Engineer: The site on our target, a PTS sugar transporter subunit IIA from Lacticaseibacillus, mixes greasy side chains with histidines and charged groups. How does a small helical binder satisfy them all?

The target sequence: MEIRPDQIKLDFDVESYRDALGQLCADFRKQGLVDAEYYEEILSREKRYPTGFKFPSVGVAIPHTDYNPYKRRGIMVARLKAPVLVRRIDVPSEEIPVSFILLTLPDGGHAQLDFLMNMISVFKNESKVKVLETTKNTELMADILNGR

The starting binder: DEREIVLQVMRFPFNFSVDYFPKFAEELYKLFRKFVRKVKSTDDPEELEKLLKEFIKEIRKIEDEAEEEEKKKQ

Co-folded model of the target and the binder:
């Protein structure tokens, strides 16, 4: 999956993780990528398997679901204006502050794994994260997120 | 630190596959436990990265087997 500049939201202003997911899922629906059931599928999956990742300098959430009846592909990258609390993937009883939400509509299990590995490589890199956190250049952000 | 990241990353595909292919849950759980033990037994960042890549490769094999079995039932 390749990330385009028009898929990146800067200074995304939300009150909570649930609020963020609601707005992002609504955006996917407005784009015609998903139906009304998608939001509940995302919430249900996050409840069972939270996706908060704790990296050295940043928290990242990667919400997703296999619910894809239209077989569309999509991604949105949201840089939050202020962090929200998300349950940690390996310690679900713990919440971490998250500043990036990577909402994906994957084209199968292999695509999802490839996306995960790319994002791990990027967000492990503190120098790249510093740029991602501060720049207003979405073309630069897309290049970094795509591994360029 | 590197171990913590690897354990988080392993959880993602495991959670995905168990939910998506429940008939393969026992095989997936055995694989996950095996690699968690290996990851916890080393501090070497290069070995940790190798183990993660191997785990991802093994998960893909199981997912491929599961998808092929679903096609035979259609």
């Amino acid at each position: 999956m390749e990330i385009r500049p028009d898929q990146i939201k800067l200074d995304f202003d939300v009150e909570s993780y649930r609020d963020a997911l609601g707005q992002l899922c609504a955006d996917f629906r407005k784009q015609g990528l998903v139906d009304a059931e998608y939001y509940e599928e995302i919430l249900s999956r996050e409840k069972r398997y939270p996706t908060g990742f704790k990296f050295p300098s940043v928290g990242v959430a990667i919400p997703h679901t296999d619910y894809n009846p239209y077989k569309r592909r999509g991604i949105m990258v949201a840089r939050l204006k202020a962090p929200v609390l998300v349950r940690r993937i390996d310690v679900p009883s713990e919440e971490i502050p998250v500043s990036f939400i990577l909402l994906t509509l994957p084209d199968g299990g292999h695509a999802q794994l490839d996306f995960l590995m790319n994002m791990i490589s990027v967000f492990k890199n503190e120098s790249k994260v510093k740029v991602l956190e501060t720049t207003k250049n979405t073309e630069l952000m897309a290049d970094i997120l795509n591994g360029r | 630190d590197e171990r913590e990241i690897v354990l988080q990353v392993m959880r993602f595909p495991f959670n995905f596959s168990v939910d998506y292919f429940p008939k393969f849950a026992e095989e997936l759980y055995k694989l996950f436990r095996k690699f968690v033990r290996k990851v916890k037994s080393t501090d070497d960042p290069e070995e940790l990265e190798k183990l993660l890549k191997e785990f991802i490769k093994e998960i893909r094999k199981i997912e491929d087997e599961a998808e092929e079995e679903e096609k035979k039932k259609q």

Analyst: Chiefly through its first and third helices. Every structure and outcome here is computed rather than measured. Replaced residues are always the binder's, and the partners they contact are the target's.

Engineer: Does the first trial, Glu4→Ala/Phe12→Ile/Arg60→Met, lose or gain affinity against the starting design?

Analyst: It loses predicted affinity. On the first helix, Phe12 sits among the target's Phe53, Ile62, His64, Ile89, Gln112 and Leu116; isoleucine no longer reaches Ile62, His64 or Gln112. Salt bridges from Glu4 to Arg88 and from third-helix Arg60 to Asp114 also vanish, so the cause may be shared.

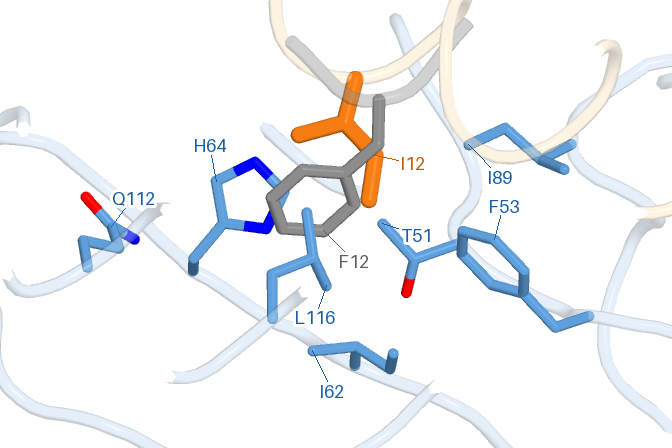
Phe12→Ile near the target's Phe53, Ile62 and His64, with the old side chain gray, the new one orange and target residues blue. Each close-up shows one of several predicted models, with close polar atoms joined by dashes; a bond that most other predictions lack is treated as absent in the text.

Engineer: Say whether Phe12→Leu/Leu52→Val raises binding.

Analyst: It doesn't; predicted binding falls. Leu12 reaches Ile120 but gives up the same partners isoleucine did, suggesting this pocket suits a ring. On the third helix, the shorter Val52 loses Met117.

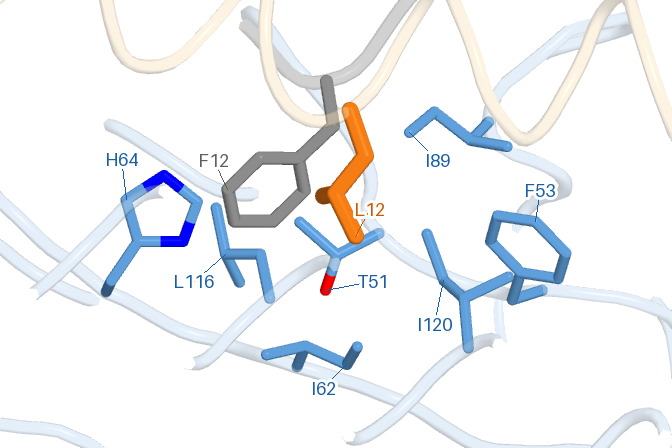
Phe12→Leu beside the target's Phe53, Ile89 and Leu116.

Engineer: Tell me what Phe12→Tyr/Arg60→Lys does to affinity.

Analyst: Raises it greatly in the prediction, making this the parent sequence. Tyrosine keeps the ring, adds contact with Thr51, and hydrogen-bonds to Gln112 and the Ile62 backbone. Lys60 preserves the Asp114 salt bridge. The hydroxyl is a plausible cause, though neither replacement appears alone.

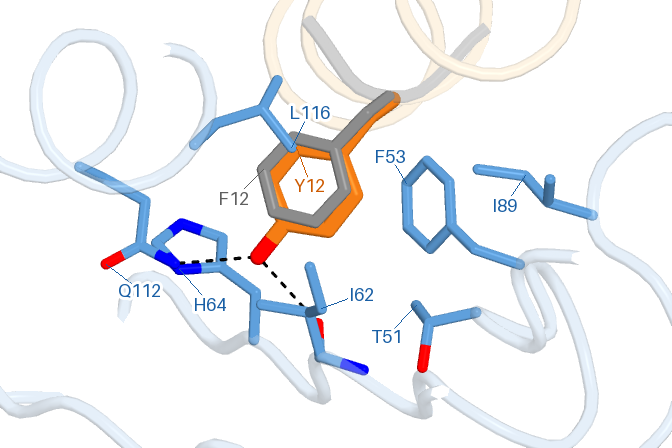
Phe12→Tyr among the target's Thr51, Ile62, His64 and Gln112.

Engineer: Does Asn15→Ser/Lys60→Tyr bind less well than the parent sequence?

Analyst: Yes, it is predicted to bind far less well. Ser15 still touches Tyr49. Tyr60 stays against His110 and Leu113 but offers Asp114 a neutral hydrogen bond, probably a poor substitute for a positive charge.

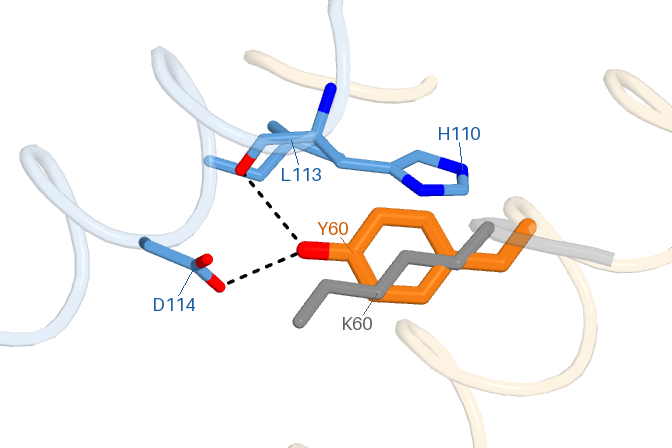
Lys60→Tyr beside the target's His110, Leu113 and Asp114.

Engineer: Is Gln8→Glu/Ile59→Val a loss or a gain?

Analyst: A large predicted loss. Glu8 keeps the hydrogen bond to the Lys54 backbone and pairs with Arg88, but withdraws from Asp90. A carboxylate may be unwelcome near that acid and the greasy Phe53 and Ile89. Val59 rests against Leu113, which isoleucine only grazed.

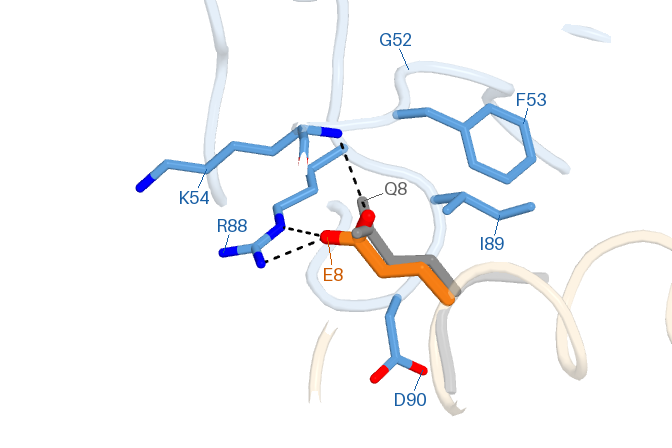
Gln8→Glu near the target's Lys54, Arg88 and Asp90.

Engineer: Does Glu4→His/Phe16→Glu/Asp19→Gln raise binding?

Analyst: No, it lowers modelled binding sharply. His4 loses the Arg88 salt bridge, and neutral Gln19 loses those to Arg45 and Arg48. Glu16 hydrogen-bonds to His64, but replaces a ring lying against Asp66 with a like charge. Any of these could hurt.

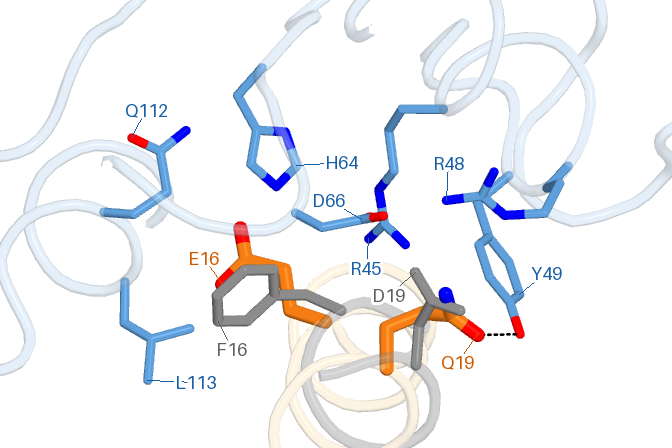
Asp19→Gln and Phe16→Glu with the target's Arg45, Arg48, His64 and Asp66.

Engineer: What does Val9→Tyr/Asn15→Asp/Asp64→Glu do to affinity?

Analyst: Lowers it greatly, as computed. Tyr9 leaves Leu116 and reaches Phe53, Phe55 and Lys124, while the binder's Ile5 loses Phe55 and Pro56, and its Glu2 loses Lys124. The ring may crowd out its neighbours. Asp15 keeps Tyr49, but Glu64 drops the hydrogen bond to His110.

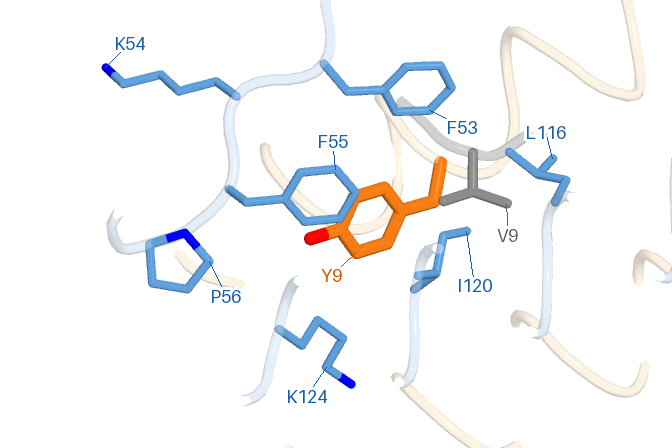
Val9→Tyr near the target's Phe53, Phe55 and Lys124.

Engineer: Does Tyr12→Leu/Asp64→Ala bind less well than the parent sequence?

Analyst: Yes, far less well in the model. Leu12 retains Phe53, Ile89 and Leu116, but cannot make tyrosine's hydrogen bonds and no longer reaches Thr51, Ile62 or His64. Ala64 also lets go of His110.

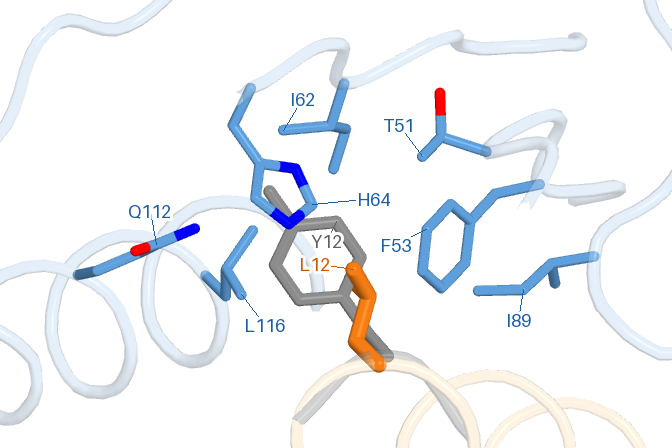
Tyr12→Leu with the target's Phe53, Ile62 and Gln112.

Engineer: Does Asp19→Glu/Lys60→His lose or gain affinity?

Analyst: It loses heavily in the prediction. Glu19 keeps both arginine partners. His60, shorter and mostly neutral, loses the Asp114 salt bridge, and the binder's Glu63 and Asp64 stop hydrogen-bonding to His110. Position 60 seems the likelier cause.

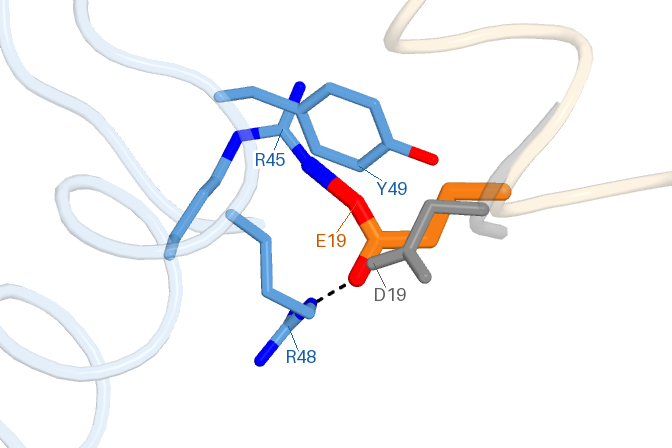
Asp19→Glu beside the target's Arg45, Arg48 and Tyr49.

Engineer: Say whether Arg11→Lys/Asp19→Glu/Ile59→Leu raises binding.

Analyst: It doesn't; computed binding drops. Lys11 still meets Ile89, Glu19 keeps its salt bridges, and Leu59 settles against Leu113. The contacts don't explain this result.

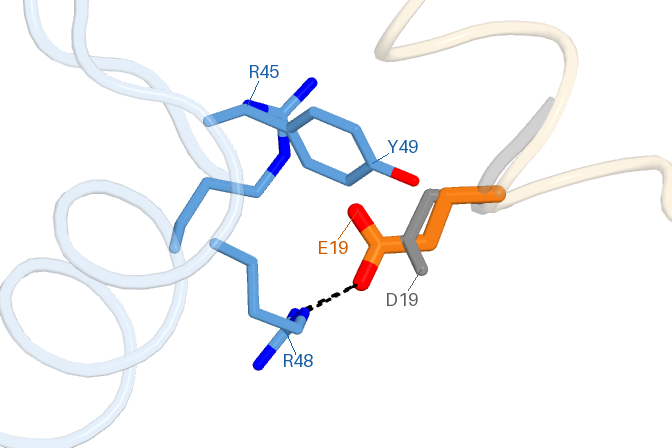
Asp19→Glu facing the target's Arg45 and Arg48.

Engineer: Tell me what Pro13→Ala/Glu63→Gln does to affinity.

Analyst: Raises predicted affinity, and both replacements enter the parent sequence. Glu63 hydrogen-bonded to His110; neutral Gln63 lies against Gly109 and His110 and bonds to the latter's backbone. Ala13 only brushes Leu113, which proline contacted, but restores a backbone NH that may steady the first helix. Either could contribute.

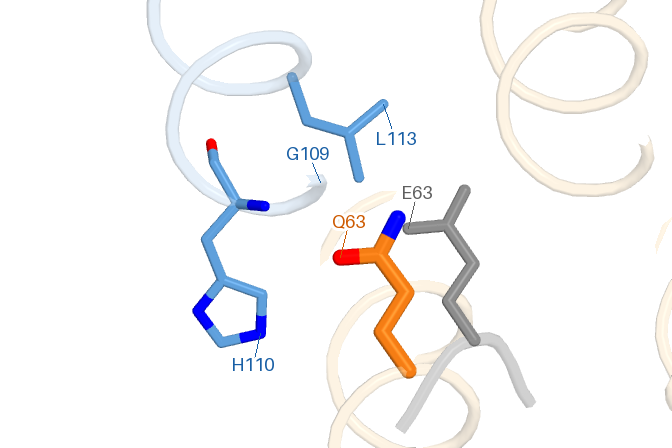
Glu63→Gln beside the target's Gly109 and His110.

Engineer: Does Ala13→Leu/Tyr20→His bind less well than that?

Analyst: Yes, less well by prediction. Leu13 reaches Leu116, and His20 hydrogen-bonds to His64 where tyrosine merely skimmed Pro106. However, the binder's Tyr12 loses its bond to Gln112 and its Ile56 loses Leu113, so the new contacts may displace better ones.

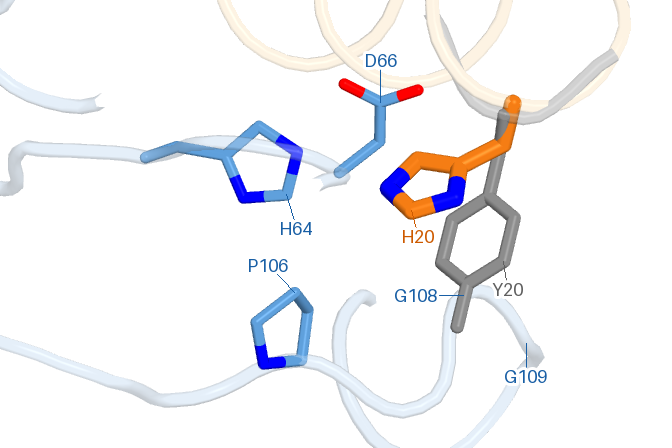
Tyr20→His near the target's His64, Asp66 and Gly108.

Engineer: Is Asp1→Ser/Val9→Ala/Asn15→Glu a loss or a gain?

Analyst: A predicted gain, so this becomes the parent sequence. Position 1 makes no lasting contact either way. Ala9 gives up Leu116 but keeps Ile120, which the binder's Ile5 now also reaches, perhaps through closer seating. Glu15 retains Tyr49 and a backbone hydrogen bond to Arg45, and its charge may suit that basic patch. No replacement is isolated.

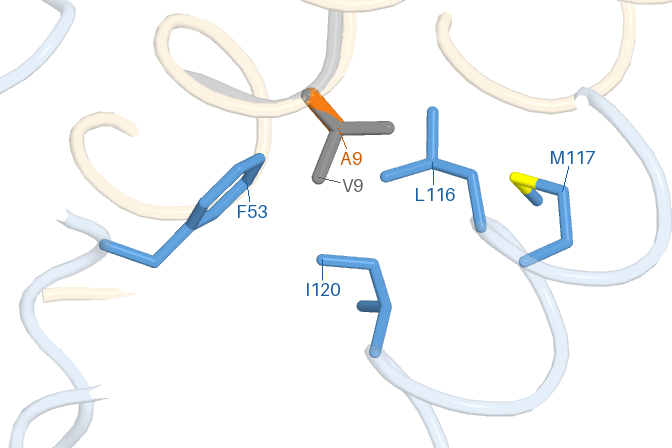
Val9→Ala near the target's Leu116 and Ile120.

Engineer: Does Ala13→Tyr/Lys60→Asn raise binding?

Analyst: No, expected binding falls steeply. Tyr13 gains hydrogen bonds to the Leu113 and Met117 backbones, but the binder's Ile5 and Ala9 lose Ile120, suggesting the ring wedges the helix away. Short, neutral Asn60 loses both Leu113 and the Asp114 salt bridge.

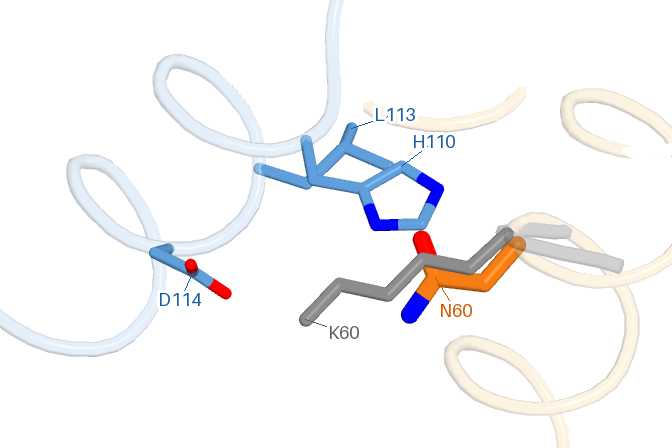
Lys60→Asn with the target's His110, Leu113 and Asp114.

Engineer: What does Tyr20→Leu/Lys30→Ala/Asp64→Ser do to affinity?

Analyst: Leaves it about unchanged in the model, and the parent sequence stays. Leu20 forfeits a hydrogen bond to the Thr65 backbone and only grazes Asp66, apparently at little cost. Position 30, on the second helix, is outside the interface, and Ser64 still hydrogen-bonds to His110.

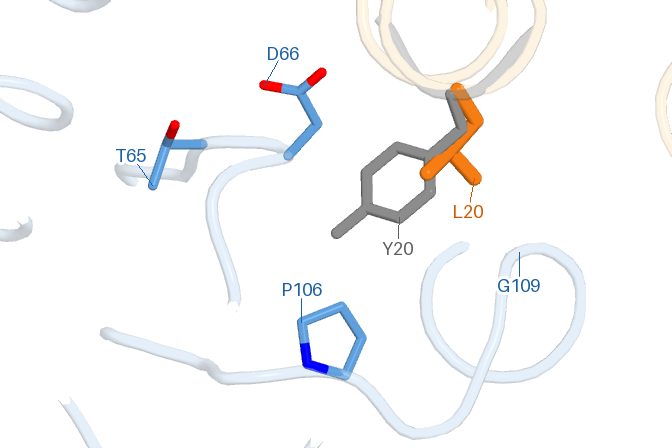
Tyr20→Leu near the target's Thr65 and Asp66.

Engineer: Does Ala13→Val/Phe16→Tyr bind less well than the parent sequence?

Analyst: No, it is predicted to bind about as well, and isn't carried forward. Val13 meets Leu113, while Tyr16 keeps His64 and adds hydrogen bonds to the Gly108 and Gly109 backbones. The binder's Ile5 and Ala9 lose Ile120, which may cancel those gains.

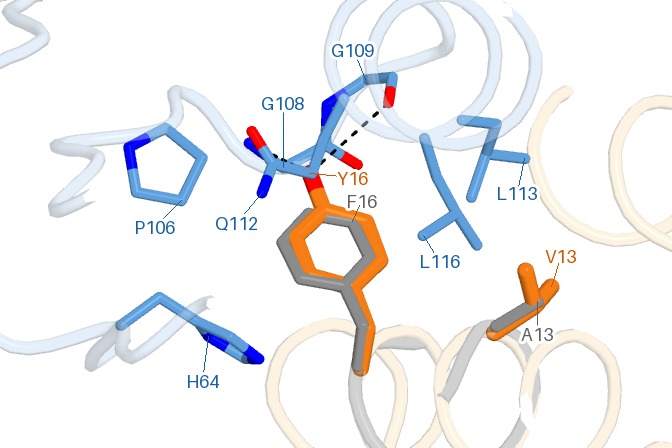
Phe16→Tyr and Ala13→Val near the target's Gly108, Gly109 and Leu113.

Engineer: Does Glu2→Asp/Ala9→Trp/Tyr20→His lose or gain affinity?

Analyst: It loses a great deal of predicted affinity. Asp2 keeps the Lys124 salt bridge, and His20 loses the Thr65 bond. Trp9 spreads beyond Ile120 to Leu113, Leu116 and Met117, but the binder's Phe16 and Gln63 lose Gly109, so its bulk may shift the fit.

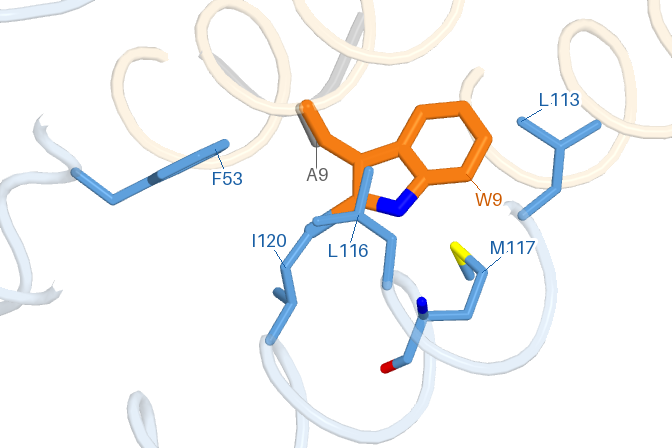
Ala9→Trp against the target's Leu113, Leu116, Met117 and Ile120.

Engineer: Which design comes out best overall?

Analyst: The one carrying Asp1→Ser/Val9→Ala/Phe12→Tyr/Pro13→Ala/Asn15→Glu/Arg60→Lys/Glu63→Gln. It is predicted to bind far better than the start, with a confidently modelled interface.

Its sequence: SEREIVLQAMRYAFEFSVDYFPKFAEELYKLFRKFVRKVKSTDDPEELEKLLKEFIKEIKKIQDEAEEEEKKKQ

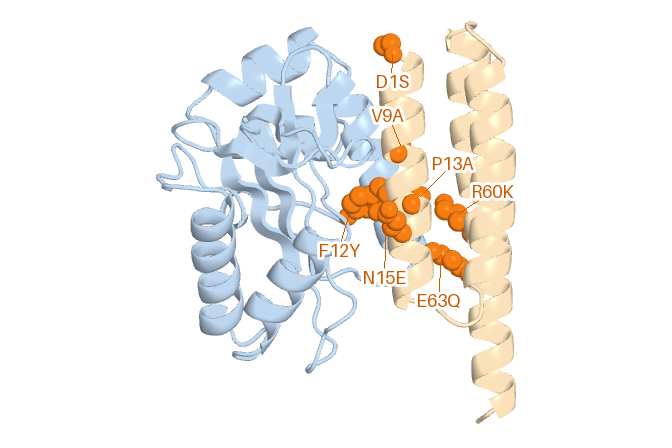
The final complex, with the target pale blue, the binder pale orange and the side chains that differ from the start as orange spheres.

Engineer: So what does this target want from a binder?

Analyst: The predictions favor tyrosine at binder position 12, filling the pocket by the target's Phe53 and His64 while hydrogen-bonding to Gln112 and the Ile62 backbone. They favor a long, positive side chain at 60 for Asp114, neutral glutamines at 8 and 63 for the target's backbone, and small residues at 9 and 13.

Around these, the best design keeps an aromatic ring at 16, acids at 2, 4 and 19 facing the target's Lys124, Arg88 and Arg45, and greasy side chains at 5, 52 and 56 against Ile120, Met117 and Leu113. Position 64 seems content with aspartate or serine bonding to His110.

Since replacements always come in groups, individual effects remain inferences. Still, the predictions argue against aliphatic residues at 12, neutral ones at 60, and large rings at 9 or 13, even where those rings add contacts.